# Substitutions in an antibody Fv against a bacterial response regulator

The target is a bacterial response regulator, or possibly one domain of it: MKNILIVDDEPHVVRVMTLALEKNGYKVVSAFNGEQALDKLKEKLPDFLITDIDMPRMNGRDLCKKIDEEMPDRKFPILVLTSKTEIEHREWTRDIQHTMFLEKPVSIRKLIKLLDDYRNKFGLVA

The starting binder is an antibody Fv: VH: EVQLVQSGAEVKKPGESLKISCKGSGYTYTLDVDGWVRQMPGKGLEWMGDIIPYYGLTYYSEKFKVQVTISADKSISTAYLQWSSLKASDTAMYYCARVVHEGRKTTDYWGQGTLVTVSS VL: DIVMTQTPLSLSVTPGQPASISCRSSQSLEVSDGRNFVHWYLQKPGQSPQLLIYEASNRFEGVPDRFSGSGSGTDFTLKISRVEAEDVGVYYCMQVLQLQYTFGQGTKVEIK

The predicted pose of the binder on its target:
């Protein structure tokens, strides 16, 4: 099963990503802030986590750090959605395990390809 | 200005098929959404589902997902709602709505409605 | 599904007097930046719905300033400071946060 947790505070973006990913065989759960995301993680671990870096209450940076603190042995990758103006945020992810980046605005085609490539490389295909 | 024009009123019998349309002036963005809303006589509004025509991505209300098919033809900026076998309980007004997201501004446009009457 | 509960379901108002309509959601509609994903619509007799307020408190362009929206989380209010004859119709709230979009039951506003 290819389970994805999406964390983003823009519902129309979450909707498009969810519909596209489900059409491509992924099962999606969404959260609209970092606190909801942590609650979802306590319920069920995903195979992938996709997060926006610029969420005000618990931004994507703080979320990633909290996950690594609470789950030091986690296996799932985190895909960080970032803009070109936020390239500096990549320095803070050096200490965060299994992190990938996708430039905003999100290309659905590139997102699917990135997930499929990762899945095929690490044998996550059912 | 986006103006949505729906196909005309329909009078049908149970068991017949039907496809109604909603044509607009053109999609502005890849994330533009065409949605369908049912209003039964004397009742409130019910969201039936939507489509993002650029990607061909559909999403259905759980109530309607086995009852109707939503589609679009992007080349003529037209969305469709169709039934393979109408029931008397499908008698209702059907609205289409186009939702446009421009940054954080949300704008929606509504068609004039299509009255569907299904009677034996 | 998120249930949207409107109160009252019917409201008779003397022209020029205020009106207030409540909408309560079964789950929070607030996202990380404080925005709340509920919209308010008016359906005048014989017409299509029209957007009044988007994201809880933003008046749509062209909507008179006597209409205002407020609230956060699960409790939202639409207020009409001075009801006019053209304001007659059914008012709906709608959540657009979760994938299964849902409307409230509607509030019929009449002039008495």
């Amino acid at each position: 099963m290819k389970n994805i947790l999406i964390v983003d505070d823009e519902p129309h973006v979450v909707r498009v990503m969810t519909l596209a990913l489900e059409k491509n065989g992924y099962k999606v759960v969404s959260a609209f802030n970092g606190e909801q995301a942590l609650d979802k993680l306590k319920e069920k671990l995903p195979d992938f986590l996709i997060t926006d870096i610029d969420m005000p209450r618990m931004n994507g940076r703080d979320l990633c750090k909290k996950i690594d603190e609470e789950m030091p042995d986690r296996k799932f990758p985190i895909l960080v959605l970032t803009s070109k103006t936020e390239i500096e945020h990549r320095e803070w992810t050096r200490d965060i395990q299994h992190t990938m980046f996708l430039e905003k605005p999100v290309s659905i085609r590139k997102l699917i390809k990135l997930l499929d490539d990762y899945r095929n490389k690490f044998g996550l295909v059912a | 200005e986006v103006q949505l024009v729906q196909s005309g009123a329909e009078v049908k019998k149970p068991g017949e098929s039907l496809k109604i349309s909603c044509k607009g002036s053109g999609y502005t963005y890849t994330l533009d959404v065409d949605g369908w809303v049912r209003q039964m006589p004397g009742k409130g509004l019910e969201w039936m589902g939507d489509i993002i025509p650029y990607y061909g991505l559909t999403y259905y209300s759980e109530k309607f997902k086995v009852q109707v098919t939503i589609s679009a033809d992007k080349s003529i900026s037209t969305a469709y709602l169709q039934w393979s076998s109408l029931k008397a309980s499908d008698t209702a007004m059907y609205y289409c709505a186009r939702v446009v997201h421009e940054g954080r501004k949300t704008t929606d446009y509504w068609g004039q409605g299509t009255l569907v009457t299904v009677s034996s | 599904d998120i249930v949207m509960t409107q109160t009252p379901l019917s409201l008779s108002v003397t022209p020029g007097q205020p009106a207030s309509i409540s909408c309560r959601s079964s789950q929070s509609l607030e996202v990380s930046d404080g925005r709340n994903f509920v919209h308010w619509y008016l359906q005048k007799p014989g017409q299509s719905p029209q957007l009044l307020i988007y994201e809880a408190s933003n008046r749509f362009e062209g909507v008179p300033d006597r209409f205002s929206g407020s609230g956060s989380g699960t409790d939202f209010t639409l207020k009409i400071s001075r009801v006019e004859a053209e304001d007659v119709g059914v008012y709906y709230c709608m959540q657009v946060l979760q994938l299964q979009y849902t409307f409230g039951q509607g509030t019929k506003v009449e002039i008495k």

Antibody residues carry the prefix H: for the heavy chain or L: for the light chain, and unprefixed residues belong to the target. Numbering is sequential along each chain and follows no antibody scheme. Every structure and binding outcome here is computed, and none is measured.

The site has a helical stretch that presents Pro11, His12 and Arg15, followed by nonpolar Val16, Leu19 and Ala20. Neighbouring loops supply acidic Asp9 and Glu10, along with Phe32, Asn33 and Pro56. The heavy chain mainly covers the helix, the light chain reaches Pro11 and the loops, and both meet at Arg15.

Each mutant is built on the best design so far, called the reference, and compared with it.

## Around His12 and Pro11

Changing H:leucine 31 to aspartate, H:histidine 101 to tyrosine and L:serine 32 to asparagine yields a binder predicted to grip the target more firmly than the starting design. H:Asp31 trades leucine's contact with Val16 for a hydrogen bond to His12, while H:Tyr101 rests against His12 as the histidine did. L:Asn32 lies against Pro56, giving up serine's hydrogen bonds to Asp9 and Phe32 and its contact with Asn33.

Nearby, L:Arg35 loses a hydrogen bond to the Asp9 backbone, and L:Asp33 no longer sits close to the like charge of Glu10. The new bond and reduced repulsion may outweigh the losses, but no single substitution can take the credit. All three enter the reference.

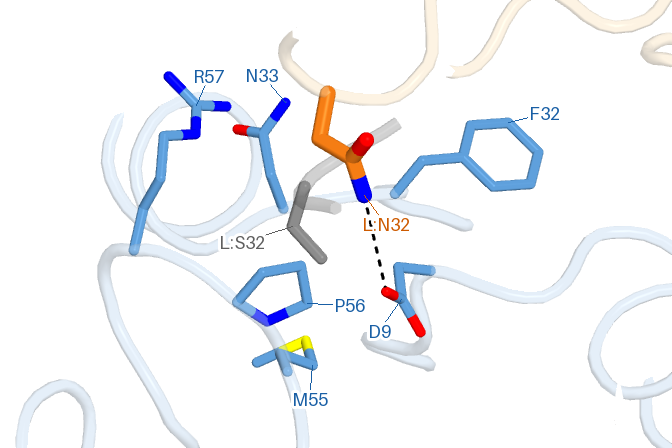
L:serine 32 to asparagine near Asp9, Phe32, Asn33 and Pro56, with the old side chain gray, the new one orange and target residues blue. The close-ups each come from a single predicted structure, whose polar contacts are dashed; the description keeps to bonds found in a majority of the models.

Next to the reference, the L:phenylalanine 37 to isoleucine mutant is predicted to bind far worse. In CDR-L1, the phenylalanine lies against Pro11, whereas the mutant has no reliably modelled placement. Aromatic faces pair well with proline rings, and a shorter, branched side chain probably cannot supply that surface. L:Phe37 stays.

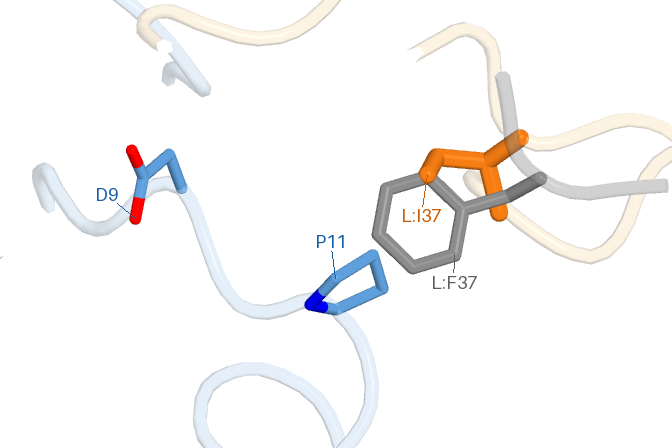
L:phenylalanine 37 to isoleucine, with Asp9 and Pro11.

## The nonpolar helix face and Arg15

The next mutant combines H:leucine 57 to alanine, H:threonine 58 to leucine and L:asparagine 32 to glutamine. Its predicted hold on the target is far looser. In the reference, H:Leu57 of CDR-H2 covers Leu19, Ala20 and Lys23, H:Thr58 only grazes Leu19, and L:Asn32 meets Pro56. The new contacts are uncertain. Alanine may leave the nonpolar patch uncovered, although either companion substitution could also be responsible. None is kept.

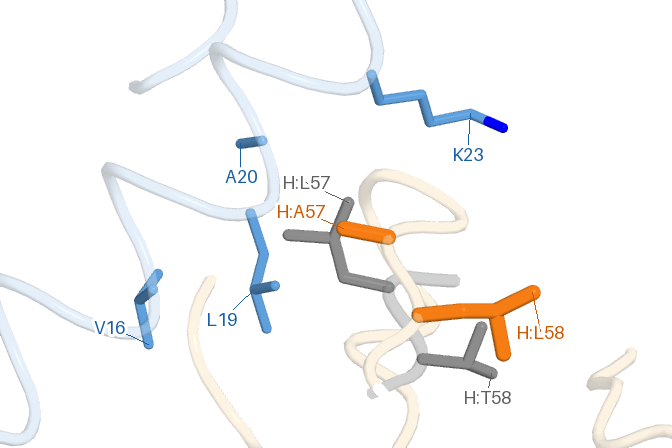
H:leucine 57 to alanine and H:threonine 58 to leucine, with Val16, Leu19, Ala20 and Lys23.

With H:tyrosine 55 to valine, computed engagement of the target wanes sharply. This CDR-H2 tyrosine spans Val16 and Ile108, and without it the model finds no convincing arrangement. Valine is hydrophobic but probably too short to bridge the two, so the reference keeps tyrosine.

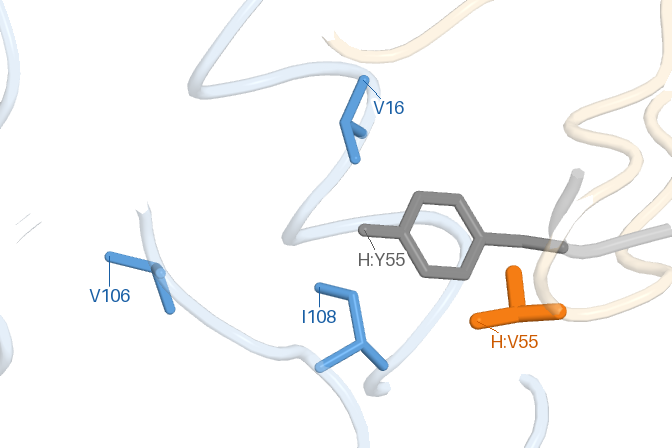
H:tyrosine 55 to valine, beside Val16, Val106 and Ile108.

Changing L:tyrosine 101 to asparagine yields a binder expected to grip far less firmly than the reference. The tyrosine, in CDR-L3, both lies against Arg15 and hydrogen-bonds to it. Asparagine can form hydrogen bonds too, but it cannot be placed with confidence here, suggesting that a small polar group is no replacement for the ring. The substitution is dropped.

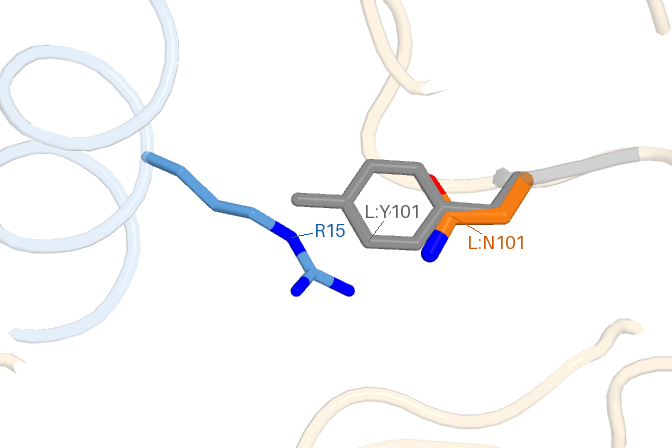
L:tyrosine 101 to asparagine, overlaid on the reference pose beside Arg15.

Compared with the reference, the H:leucine 57 to phenylalanine mutant binds worse in the prediction. Leucine's contacts with Leu19, Ala20 and Lys23 give way to an uncertain pose. Both side chains are nonpolar, so the larger, flat ring may simply fit this part of the helix less well. Leucine stays.

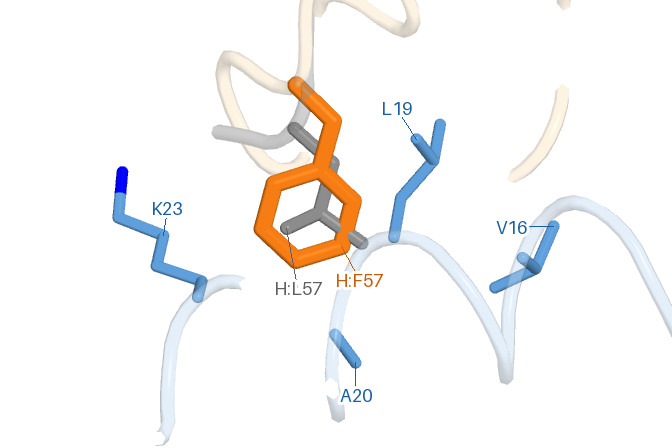
H:leucine 57 to phenylalanine, with Val16, Leu19, Ala20 and Lys23.

The next substitution is L:tyrosine 101 to phenylalanine, and the modelled hold is tighter. Removing the hydroxyl removes the hydrogen bond to Arg15, but the ring still lies against that residue. Together with the asparagine result, this points to the ring as the useful part. Arg15 has a charged partner in H:Asp50, so the hydroxyl's bond may not repay the cost of shedding water. This mutant becomes the reference.

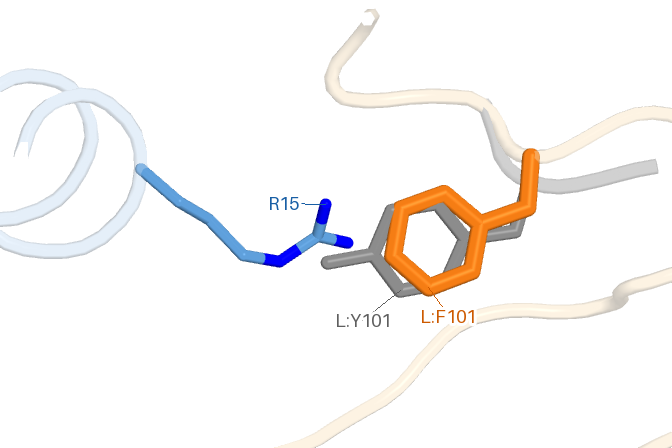
L:tyrosine 101 to phenylalanine, beside Arg15.

Predicted engagement by the H:leucine 57 to tryptophan mutant falls steeply. Leucine touches Leu19 and Ala20 in the current reference, while tryptophan yields no dependable pose. The loss is larger than with phenylalanine, as might be expected if room against the helix is limited. The reference is unchanged.

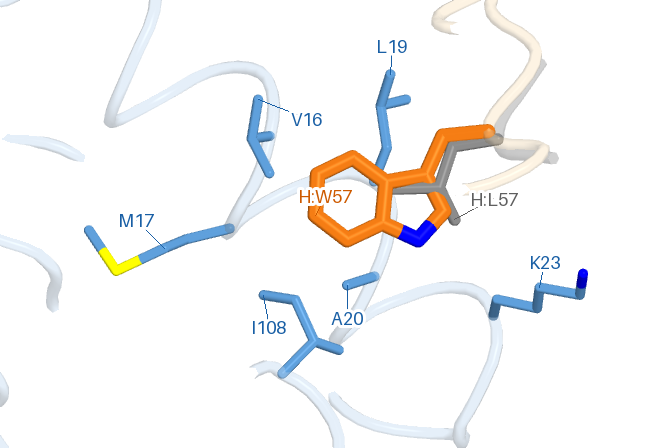
H:leucine 57 to tryptophan, overlaid on the reference pose near Val16, Leu19, Ala20 and Lys23.

Changing L:phenylalanine 101 to glutamine gives a binder computed to grip far less firmly. The ring that meets Arg15 is gone, and glutamine's position is unresolved. Like asparagine, it offers an amide where the flat guanidinium group of arginine seems to prefer an aromatic neighbour. L:Phe101 is retained.

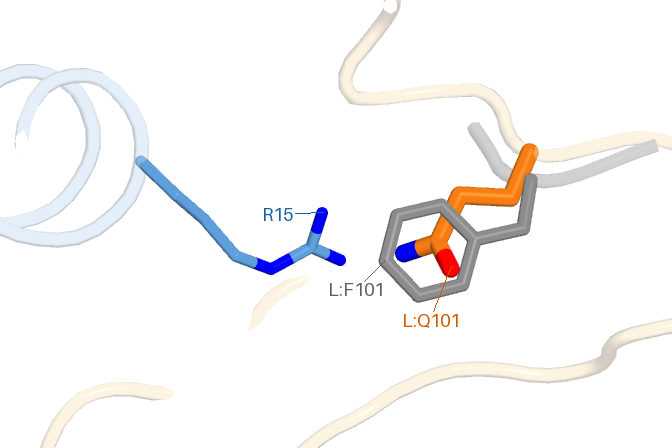
L:phenylalanine 101 to glutamine, overlaid on the reference pose beside Arg15.

## The light-chain loops and their neighbours

Next to the reference, the L:phenylalanine 37 to leucine mutant is predicted to bind far worse. No trustworthy arrangement replaces the ring's contact with Pro11. Leucine and isoleucine branch differently yet fare alike, which suggests that this position needs the reach or flat face of a ring as well as hydrophobicity. Phenylalanine stays.

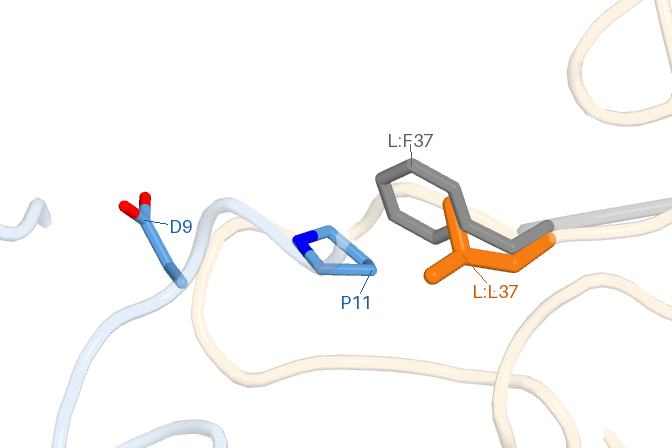
L:phenylalanine 37 to leucine, overlaid on the reference pose with Asp9 and Pro11.

Another mutant joins H:leucine 57 to isoleucine, L:leucine 97 to phenylalanine and L:phenylalanine 101 to tryptophan. The computed hold is far looser. In the reference, H:Leu57 meets Leu19 and Ala20, L:Leu97 meets Pro11 and Phe32, and L:Phe101 meets Arg15. The mutant's contacts cannot be read reliably. Altered branching and two larger side chains could disturb a close fit, but their effects cannot be separated, and all three are set aside.

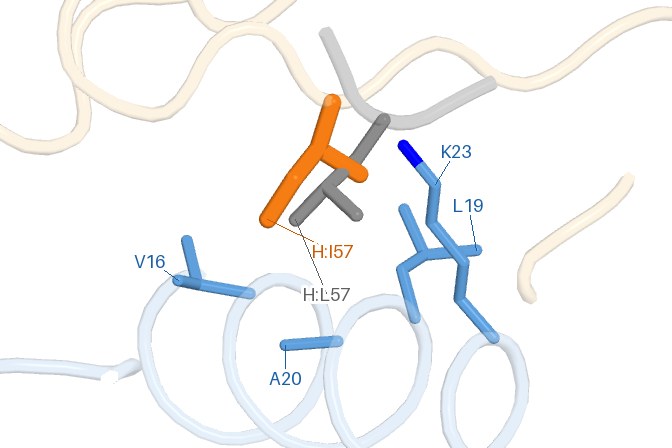
H:leucine 57 to isoleucine, with Val16, Leu19, Ala20 and Lys23.

With L:glycine 34 to aspartate, predicted engagement intensifies. Neither residue makes a lasting contact with the target from this CDR-L1 position. However, nearby L:Asn32 now rests against Phe32 and hydrogen-bonds to both the Phe32 backbone and Asn33, while H:Arg104 loses a salt bridge that it makes with Asp9 in the reference. Aspartate has less backbone freedom than glycine, so it may favor a loop shape that positions L:Asn32 well. The substitution joins the reference.

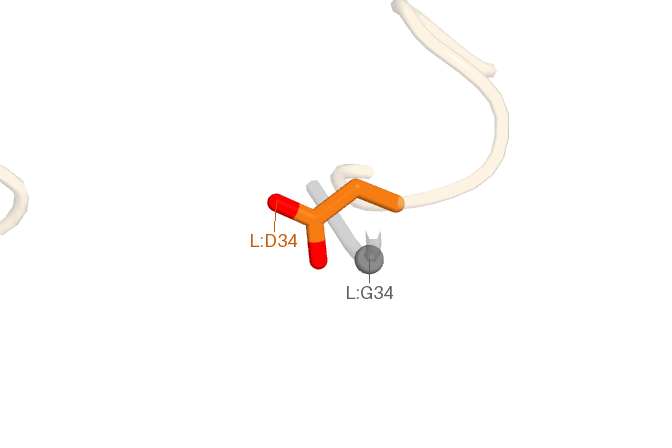
L:glycine 34 to aspartate, with no target residue close enough to be drawn.

Changing L:glutamine 100 to asparagine yields a binder expected to grip about as firmly as the reference. This CDR-L3 position has no steady partner on the target before or after, so shortening the amide side chain plausibly matters little. Glutamine is kept.

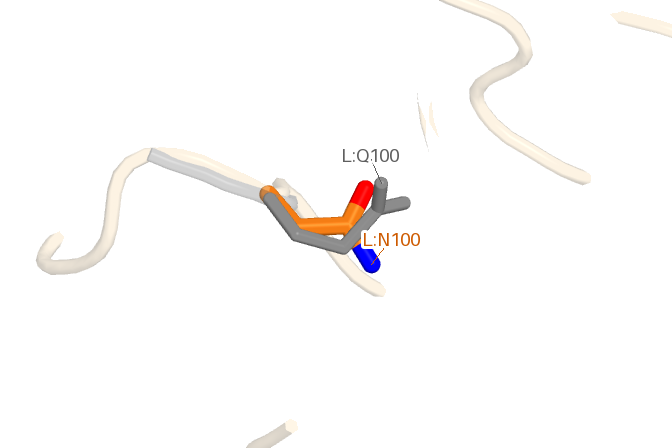
L:glutamine 100 to asparagine, with no target residue near enough to appear.

Against the reference, a mutant carrying H:tyrosine 59 to glutamine, L:arginine 35 to asparagine and L:leucine 99 to methionine is predicted to bind far worse. H:Gln59 keeps tyrosine's contact with Leu19 and adds Arg15, and H:Leu57 regains Lys23. L:Met99 preserves leucine's backbone hydrogen bond to Arg15 and its contacts with Arg15, Thr18 and Leu19. L:Asn35, however, loses arginine's salt bridge to Glu10 and finds no steady replacement.

The missing charge pair is a plausible cause, though losing the tyrosine ring or introducing a flexible methionine may also contribute. None of the three is carried forward.

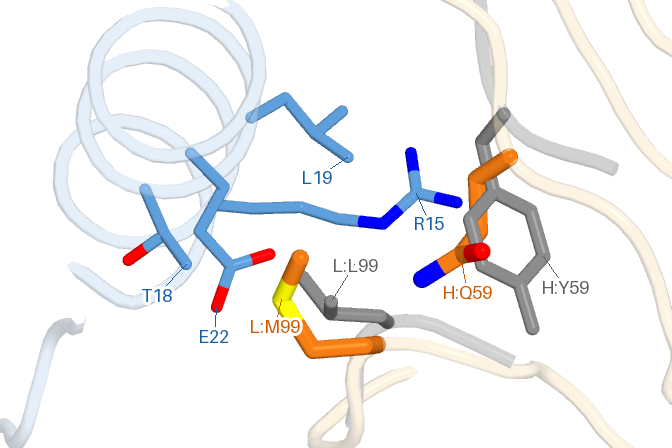
L:leucine 99 to methionine and H:tyrosine 59 to glutamine, with Arg15, Thr18, Leu19 and Glu22.

## The whole interface

The best design carries H:Asp31, H:Tyr101, L:Asn32, L:Asp34 and L:Phe101. It is predicted to bind far better than the starting Fv, and its interface is modelled with confidence.

Its sequence is: VH: EVQLVQSGAEVKKPGESLKISCKGSGYTYTDDVDGWVRQMPGKGLEWMGDIIPYYGLTYYSEKFKVQVTISADKSISTAYLQWSSLKASDTAMYYCARVVYEGRKTTDYWGQGTLVTVSS VL: DIVMTQTPLSLSVTPGQPASISCRSSQSLEVNDDRNFVHWYLQKPGQSPQLLIYEASNRFEGVPDRFSGSGSGTDFTLKISRVEAEDVGVYYCMQVLQLQFTFGQGTKVEIK

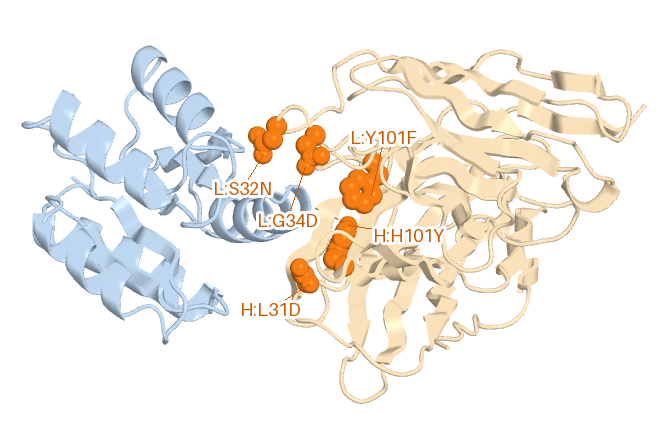
The final complex, with the target pale blue, the binder pale orange and side chains that differ from the start as orange spheres.

For this target, the predictions favor three aromatic contacts: L:Phe37 on Pro11, H:Tyr55 across Val16 and Ile108, and L:Phe101 on Arg15, where the ring does better without a hydroxyl. Against Leu19 and Ala20, they favor the medium-sized, nonpolar H:Leu57. H:Ile52, H:Tyr59, H:Tyr101, L:Val31, L:Leu97 and L:Leu99 complete the packing, though none is tested alone.

The favored design also pairs H:Asp50 with Arg15, L:Arg35 with Glu10 and L:Asp33 with Arg57. Hydrogen bonds link H:Asp31 to His12, H:Tyr55 to the Val106 backbone, and L:Asn32 to Phe32 and Asn33, the last apparently helped by L:Asp34.

The predictions argue against replacing the three key rings with smaller aliphatic or amide side chains, and against putting a bulky ring in place of H:Leu57. More tentatively, because the evidence comes from combined substitutions, they discourage shrinking H:Leu57 or removing the positive charge opposite Glu10.